# A nanobody against a thyroglobulin type-1 domain-containing protein

The target was a thyroglobulin type-1 domain-containing protein from Percomorphaceae.

Target sequence: LNTVSVLLTTSTCFHTRPKTPCEHHKERAQATGSQGYPVAGAYVPQCDADGLYIPLQCHTSTGYCWCVNKDGQERAGTRTPPGSQPKDCVKPGETVGFR

Starting nanobody, numbered sequentially along the chain: QVQLVESGGGLVQPGGSLRLSCAASGSIFSESLMGWYRQAPGKQRELVAHINPGGIIDYADSVKGRFTISRDNAKNTVYLQMNSLKPEDTAVYYCNERTFTYNSGRGGTLTVRISWGQGTQVTVSS

The two are predicted to dock like this:
């Protein structure tokens, strides 16, 4: 897939910043298939430009979504099935439990 | 904004067949997870089948081997071919579209948009 090629090219061509846990997780998920290509339908973590887990994670093939902390750990009670609106993944303290 | 219009429901005898269609209009069909859900009286809405942009399909166990989901990207339409219908398949069938928008910049986000059709009734009765 072109996305995988772009990621590899970016990692090779620029800064030598160590990969983050999210980026390693993404790399492992993409490598579970043959030849390092993503397995069709596998969950691939969504990471931001700093390599942090995006607070809302989705398994886009199945439509399940959940909230994670910055270490990628699922917050209990936040998993939603396909067909339901994902939870608001606002950080604890201000709006948790309010909605 | 996305609009989903279902058609093809009706009354059939057990063992019969129906083909449901869902035409999508709006901006972004090609990256959507398309699906069919159903809700029988007194029950929660349940997944019947979904198909992602790459053609990966998942079926509820209760319909495997009898139902087939497909999509026609040229017509922005998803179909559900329902064969060997049983009385327990009686329900309102809803088309569903789910779009994932991934912004991978600093402080990146994943936005999920979910759209539902109005539903089409399927009744399987002798």
């Amino acid at each position: 897939l072109n996305t995988v090629s772009v990621l590899l090219t970016t990692s090779t061509c620029f800064h030598t910043r160590p990969k983050t846990p999210c980026e390693h997780h993404k790399e492992r998920a993409q490598a579970t298939g043959s030849q390092g290509y993503p397995v069709a339908g596998a969950y691939v973590p969504q990471c931001d430009a700093d390599g942090l887990y995006i607070p809302l994670q989705c398994h886009t093939s199945t439509g399940y979504c959940w909230c994670v902390n910055k270490d990628g750990q699922e917050r209990a009670g936040t998993r939603t099935p396909p067909g339901s609106q994902p939870k608001d993944c606002v950080k604890p303290g201000e709006t948790v439990g309010f909605r | 904004q996305v609009q989903l219009v279902e058609s093809g429901g009706g009354l059939v005898q057990p063992g019969g067949s129906l083909r449901l269609s869902c035409a999508a209009s709006g901006s972004i069909f090609s990256e959507s997870l398309m699906g069919w859900y159903r809700q029988a009286p007194g029950k929660q809405r349940e997944l019947v089948a979904h198909i992602n942009p790459g053609g990966i399909i998942d079926y509820a166990d209760s319909v495997k081997g009898r139902f087939t989901i497909s999509r026609d990207n040229a017509k922005n339409t998803v179909y559900l071919q329902m064969n060997s219908l049983k009385p327990e398949d009686t329900a309102v069938y809803y088309c569903n579209e789910r779009t994932f928008t991934y912004n991978s910049g600093r402080g990146g986000t994943l936005t999920v948009r979910i759209s539902w059709g109005q539903g089409t009734q399927v009744t399987v009765s002798s």

Every structure and binding outcome here was computed, and none was measured.

## CDR3 and CDR2 on the target's strands and loops

The first candidate put glutamine in place of Leu110 and leucine in place of Ile114, both in the binder's CDR3, and was predicted to bind much like the starting design. Leu110 had rested on the target's Leu56, Gln57 and Cys58. Glutamine kept Cys58 and hydrogen-bonded to Gln46 and the Leu56 backbone. Leu114 settled against the target's Ser84 and Gln85, which isoleucine had only grazed. The new contacts brought no net gain, so the starting design remained the current lead.

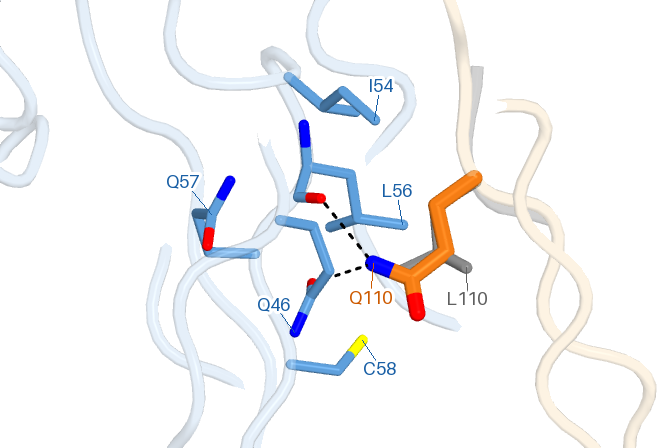
Glutamine in place of Leu110 near the target's Gln46, Leu56, Gln57 and Cys58, with the old side chain gray, the new one orange and target residues blue. Throughout, dashed lines are the polar contacts of just the one model drawn; a bond that most other predictions lack is treated as absent in the text.

With valine installed in place of Ile56 in CDR2, the nanobody was expected to be an equivalent binder. Isoleucine had touched the target's Ala40, and valine touched both Ala40 and Gly41. The shorter hydrophobic side chain apparently served equally well, and the lead stood.

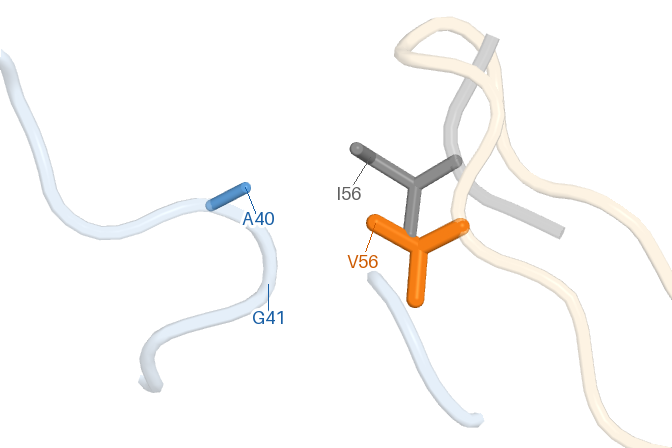
Valine in place of Ile56, beside the target's Ala40 and Gly41.

By the model's reckoning, leucine in place of Val112 in CDR3 made a weaker binder. Valine had sat against the target's Pro86, whereas the leucine candidate could not be placed reliably on the target. Crowding was a plausible cause, though no contacts could confirm it.

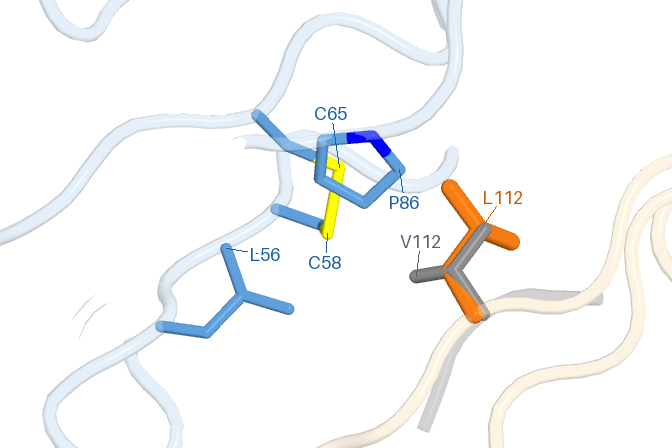
Leucine in place of Val112, with the target's Leu56, Cys58, Cys65 and Pro86.

Engineered into CDR2, leucine in place of Asn52 loosened predicted binding. Asparagine had hydrogen-bonded to the target's Ser61, and leucine merely leaned on it. A bulky hydrocarbon probably made a poor neighbor for this polar loop.

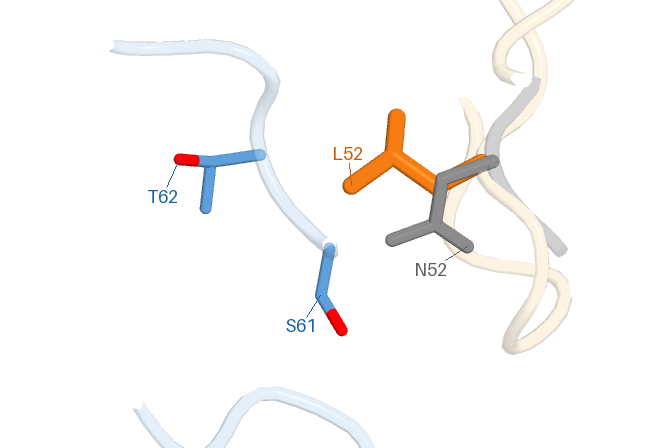
Leucine in place of Asn52 near the target's Ser61 and Thr62, with the old binder laid onto the new pose.

## CDR3 along the target's Gln46 to Asp50

The computed verdict on tyrosine in place of Arg106 was essentially unchanged binding. Arginine had formed a salt bridge with the target's Asp50. Tyrosine kept only close contact with it, and a backbone hydrogen bond between the binder's Gly105 and the target's Ala49 disappeared. The charge pair seemed dispensable, but the lead was not replaced.

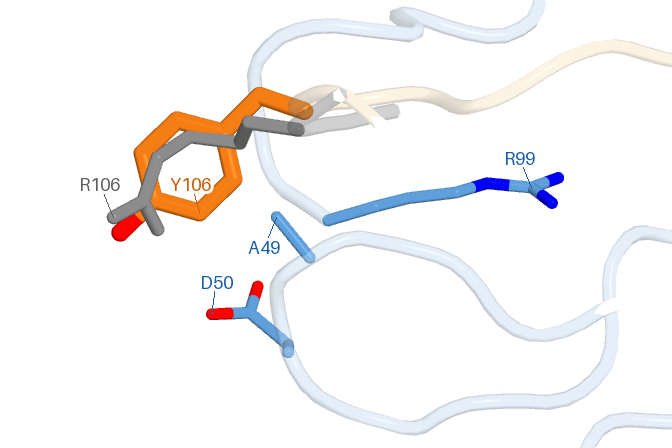
Tyrosine in place of Arg106, with the target's Ala49, Asp50 and Arg99.

The candidate with aspartate in place of Ser104 was no different from the current lead in predicted binding. Either residue hydrogen-bonded to the target's Ala49, backbone to backbone, which may explain why the side chain mattered so little. The lead kept its serine.

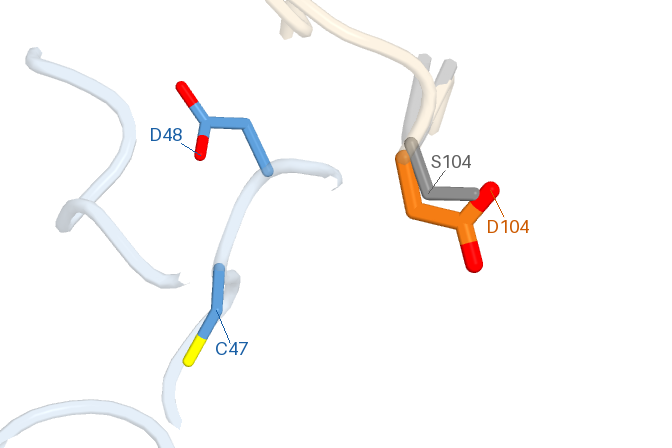
Aspartate in place of Ser104, near the target's Cys47 and Asp48.

With valine in place of Tyr102 and serine in place of Arg106, the nanobody was predicted to be a superior binder. Tyrosine had lain against the target's Gln46 and Ile54 and hydrogen-bonded to the Cys47 backbone, while valine touched only Gln46. Serine traded the salt bridge with the target's Asp50 for a hydrogen bond, and the binder's Gly105 lost its bond to Ala49. These sparser contacts did not explain the gain, and this comparison could not credit either substitution alone. Both went into the new lead.

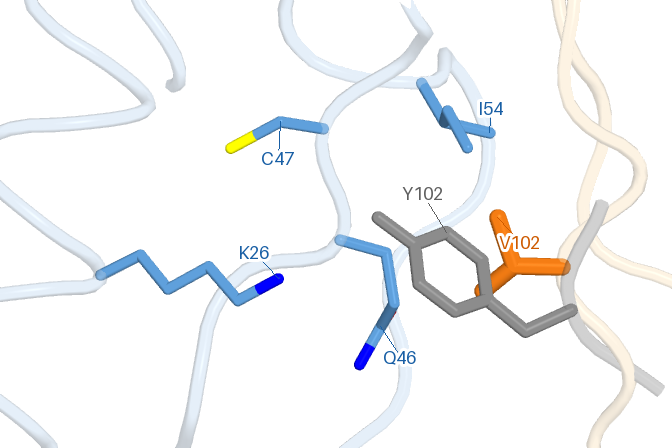
Valine in place of Tyr102, with the target's Lys26, Gln46, Cys47 and Ile54.

In the model, tyrosine in place of Gly105 together with aspartate in place of Gly108 gave a weaker binder. Both glycines had only skimmed the target around Asp48. Tyr105 found no lasting partner, and Asp108 brought its negative charge close to that of the target's Asp48. Repulsion may have contributed, as may lost loop flexibility, and the pair was dropped.

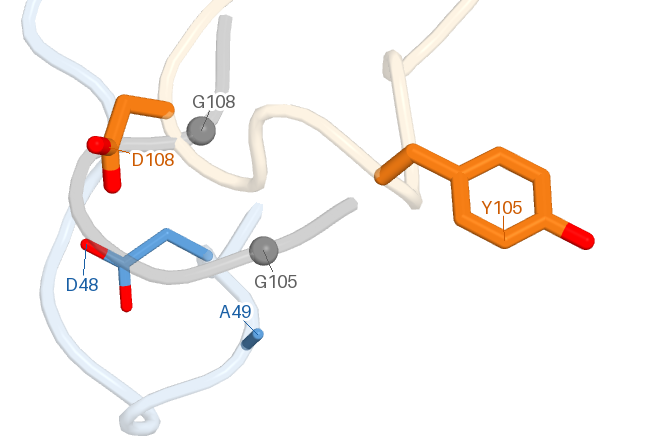
Aspartate in place of Gly108 and tyrosine in place of Gly105, near the target's Asp48 and Ala49.

## The target's Ser61 and Asp48 loops

Introduced into the current lead, serine in place of Asn52 tightened predicted binding. Asparagine had both touched and hydrogen-bonded to the target's Ser61, and serine kept only the touch. Since leucine had also lost that bond and fared worse, small size looked more important here than the bond itself. Ser52 was carried forward.

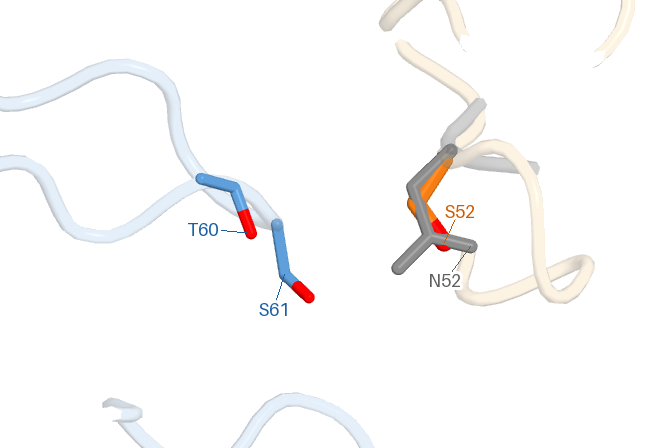
Serine in place of Asn52, beside the target's Thr60 and Ser61.

The prediction for valine in place of Gly108 in CDR3 was greatly reduced binding. Glycine had hovered by the target's Asp48, Ile54 and Pro55, and valine pressed against Asp48 and Ile54. Extra contact evidently did not help. Glycine can adopt backbone angles that strain other residues, and the loop may have needed that freedom, or simply the space.

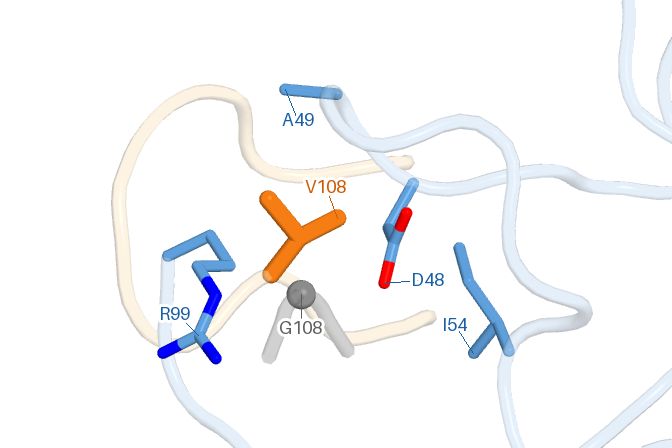
Valine in place of Gly108, with the target's Asp48, Ala49, Ile54 and Arg99.

The candidate with alanine in place of Gly105 matched the current lead in modelled binding. Like glycine, alanine only brushed the target's Asp48 and Ala49, so there seemed to be room for a methyl group but no reward for it. The glycine stayed.

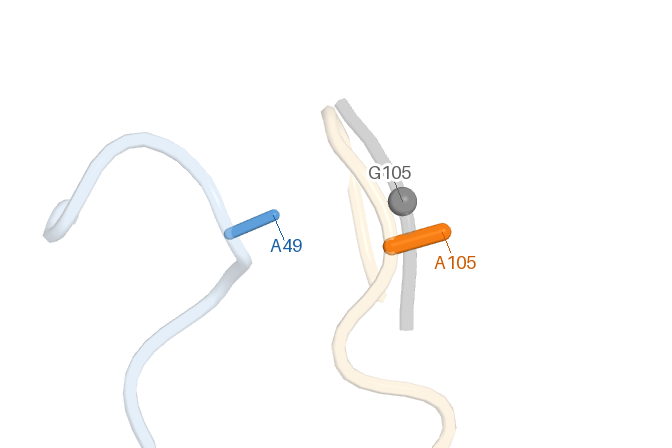
Alanine in place of Gly105, near the target's Ala49.

## The flanks of CDR3 and the CDR2 loop

With tyrosine installed in place of Ile114, the nanobody was expected to be a far inferior binder. Isoleucine had lightly touched the target from Gly83 to Pro86. Tyrosine hydrogen-bonded to the Ser84 backbone and lay against Gln85 and Pro86, but the binder's framework Trp116 lost contact with the target's Gly83. The ring may have gained its contacts by disturbing the fit nearby.

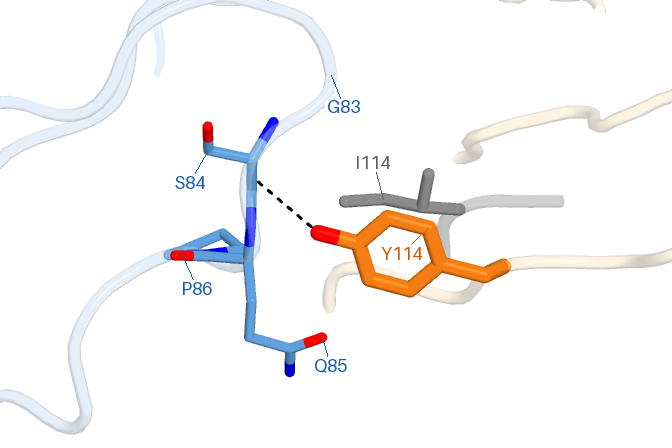
Tyrosine in place of Ile114, along the target's Gly83, Ser84, Gln85 and Pro86.

By the model's estimate, tyrosine in place of Val102, restoring the original residue, made a much weaker binder. Like valine, it touched the target's Gln46, but it did not recover its earlier contacts with Ile54 and Cys47. This isolated position 102: alongside the binder's Ser52 and Ser106, valine was strongly preferred, perhaps because a compact side chain let the loop seat better.

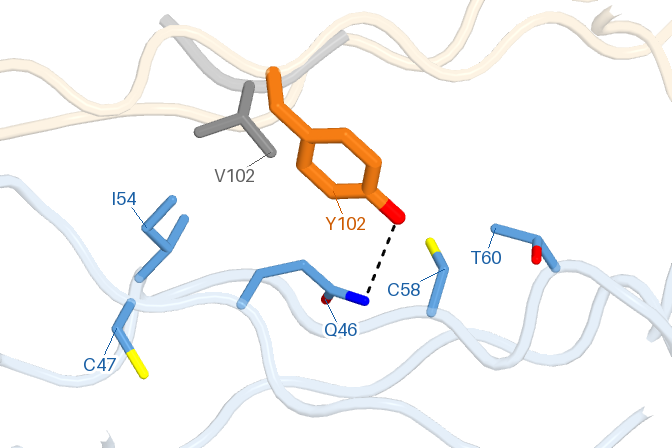
Tyrosine in place of Val102, with the target's Gln46, Cys47, Ile54, Cys58 and Thr60.

Built into the current lead together, serine in place of Ile56 and histidine in place of Ile114 sharply loosened predicted binding. Ser56 exchanged hydrophobic contact with the target's Ala40 and Gly41 for a hydrogen bond to the Gly41 backbone. His114 only grazed the target's Gly83 and Ser84, no longer reaching Gln85 or Pro86. Both positions lost an aliphatic side chain, and either could have been responsible.

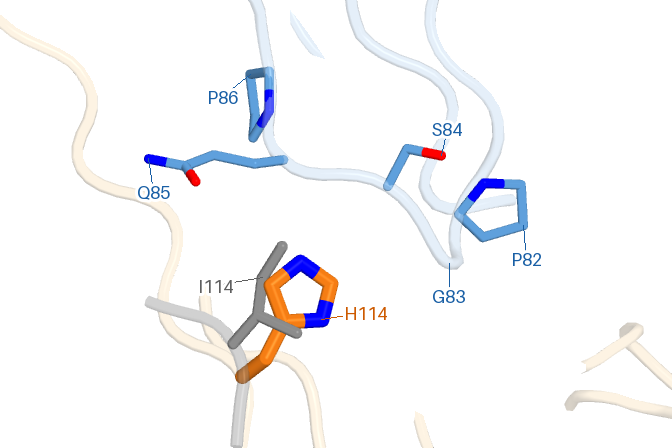
Histidine in place of Ile114, beside the target's Pro82 to Pro86.

The modelled verdict on tryptophan in place of Ser52 was severely reduced binding. Serine had nestled against the target's Ser61, but with tryptophan no trustworthy arrangement of the complex emerged. Although contacts could not be compared, the result agreed with leucine and serine in suggesting a site with little room.

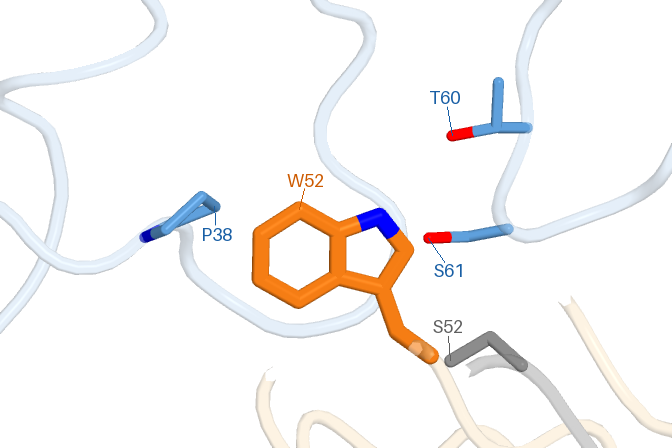
Tryptophan in place of Ser52, with the target's Pro38, Thr60 and Ser61.

## CDR3 from the target's Pro86 across to Asp48

The candidate with alanine in place of Val112 was predicted to bind about as well as the current lead. Valine had rested on the target's Pro86, while alanine made only glancing contact there and with Cys58, Cys65 and Gln85. The binder's Arg98 gained a hydrogen bond to the target's Pro82 backbone as its Tyr37 lost one. This position seemed to tolerate shrinking better than growing, and the lead kept valine.

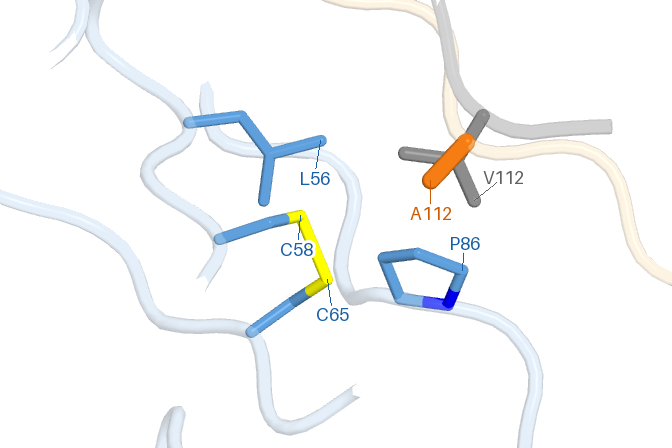
Alanine in place of Val112, with the target's Leu56, Cys58, Cys65 and Pro86.

With isoleucine installed in place of Arg98, at the base of CDR3, the nanobody was computed to be a superior binder. In the current lead, arginine had touched the target's Gly63 and hydrogen-bonded to the backbones of Gly63 and Ser84. Isoleucine lay against Pro82 instead, and the binder's Ile114 gained contact with the target's Gly83 while Tyr37 lost its packing there. A hydrophobic side chain probably suited the proline ring and avoided the cost of partly burying a charge. This candidate became the lead.

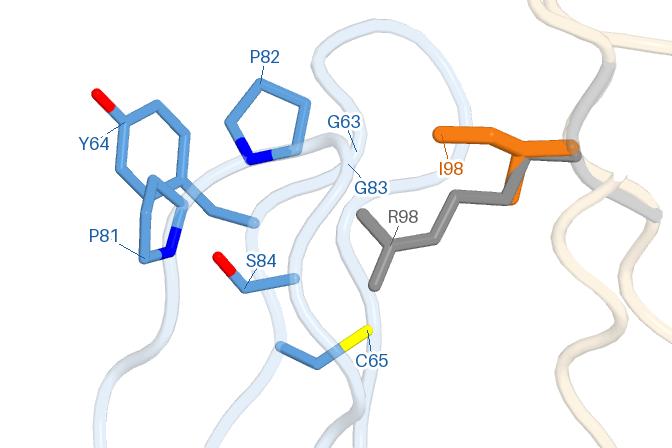
Isoleucine in place of Arg98, with the target's Gly63 to Cys65 and Pro81 to Ser84.

As the model had it, phenylalanine in place of Val102 with arginine in place of Gly108 gave a weaker binder. Phe102 left valine's partner, the target's Gln46, for Cys47 and Ile54. Arg108 lay against the target's Asp48, which glycine had only skirted, but formed no salt bridge, and the binder's Ser106 lost its hydrogen bond to Asp50. The effects could not be separated, though both positions had resisted larger residues before. Neither substitution was kept.

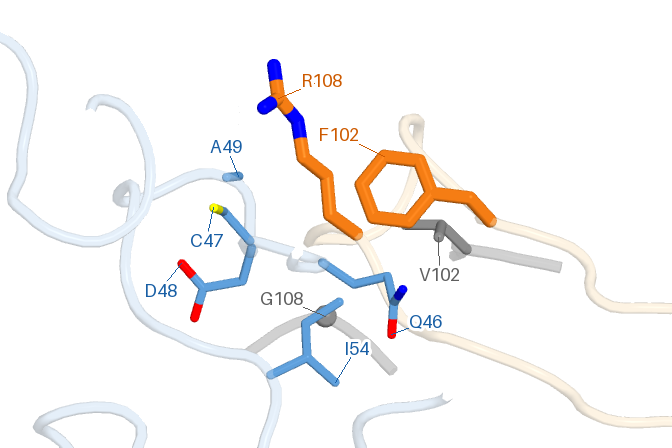
Arginine in place of Gly108 and phenylalanine in place of Val102, with the target's Gln46 to Ala49 and Ile54.

## The whole interface

The best design carried serine in place of Asn52, isoleucine in place of Arg98, valine in place of Tyr102 and serine in place of Arg106. It was predicted to bind far better than the starting nanobody, with a confidently modelled interface.

Final sequence: QVQLVESGGGLVQPGGSLRLSCAASGSIFSESLMGWYRQAPGKQRELVAHISPGGIIDYADSVKGRFTISRDNAKNTVYLQMNSLKPEDTAVYYCNEITFTVNSGSGGTLTVRISWGQGTQVTVSS

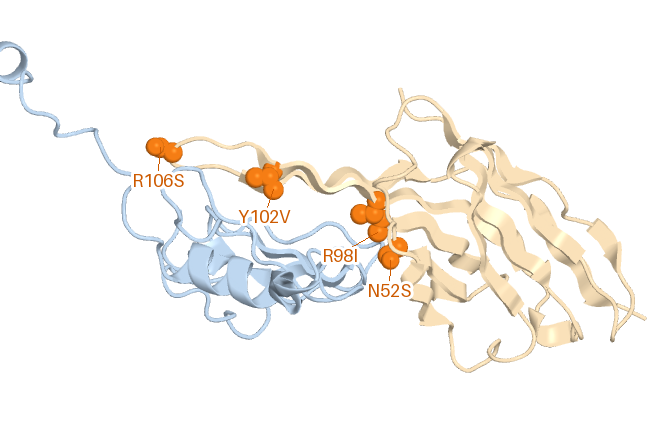
The final complex, with the target pale blue, the binder pale orange and the side chains that differ from the start as orange spheres.

So what did this target want? The predictions favored a largely hydrophobic CDR3 surface, with Ile98 on the target's Pro82, Phe100 on Cys58 and Thr60, Val102 on Gln46, Leu110 along Leu56 to Cys58, Val112 on Pro86 and Ile114 on Gly83 and Ser84. The binder's Leu33 and His50 met the target's Thr62, and its Tyr37 and Trp116 met the loop around Gly83, although these residues, like Phe100, were never varied.

In CDR2, the predictions favored a small residue at 52 against the target's Ser61, and accepted isoleucine or valine at 56 against Ala40 and Gly41. Near the target's Asp48 and Asp50, they favored glycine at binder position 108, and position 106 needed no positive charge. They went against leucine or tryptophan at 52, leucine at 112, and rings at 102 or 114. Overall, compact side chains that fitted were favored over larger ones, even when those offered extra contacts.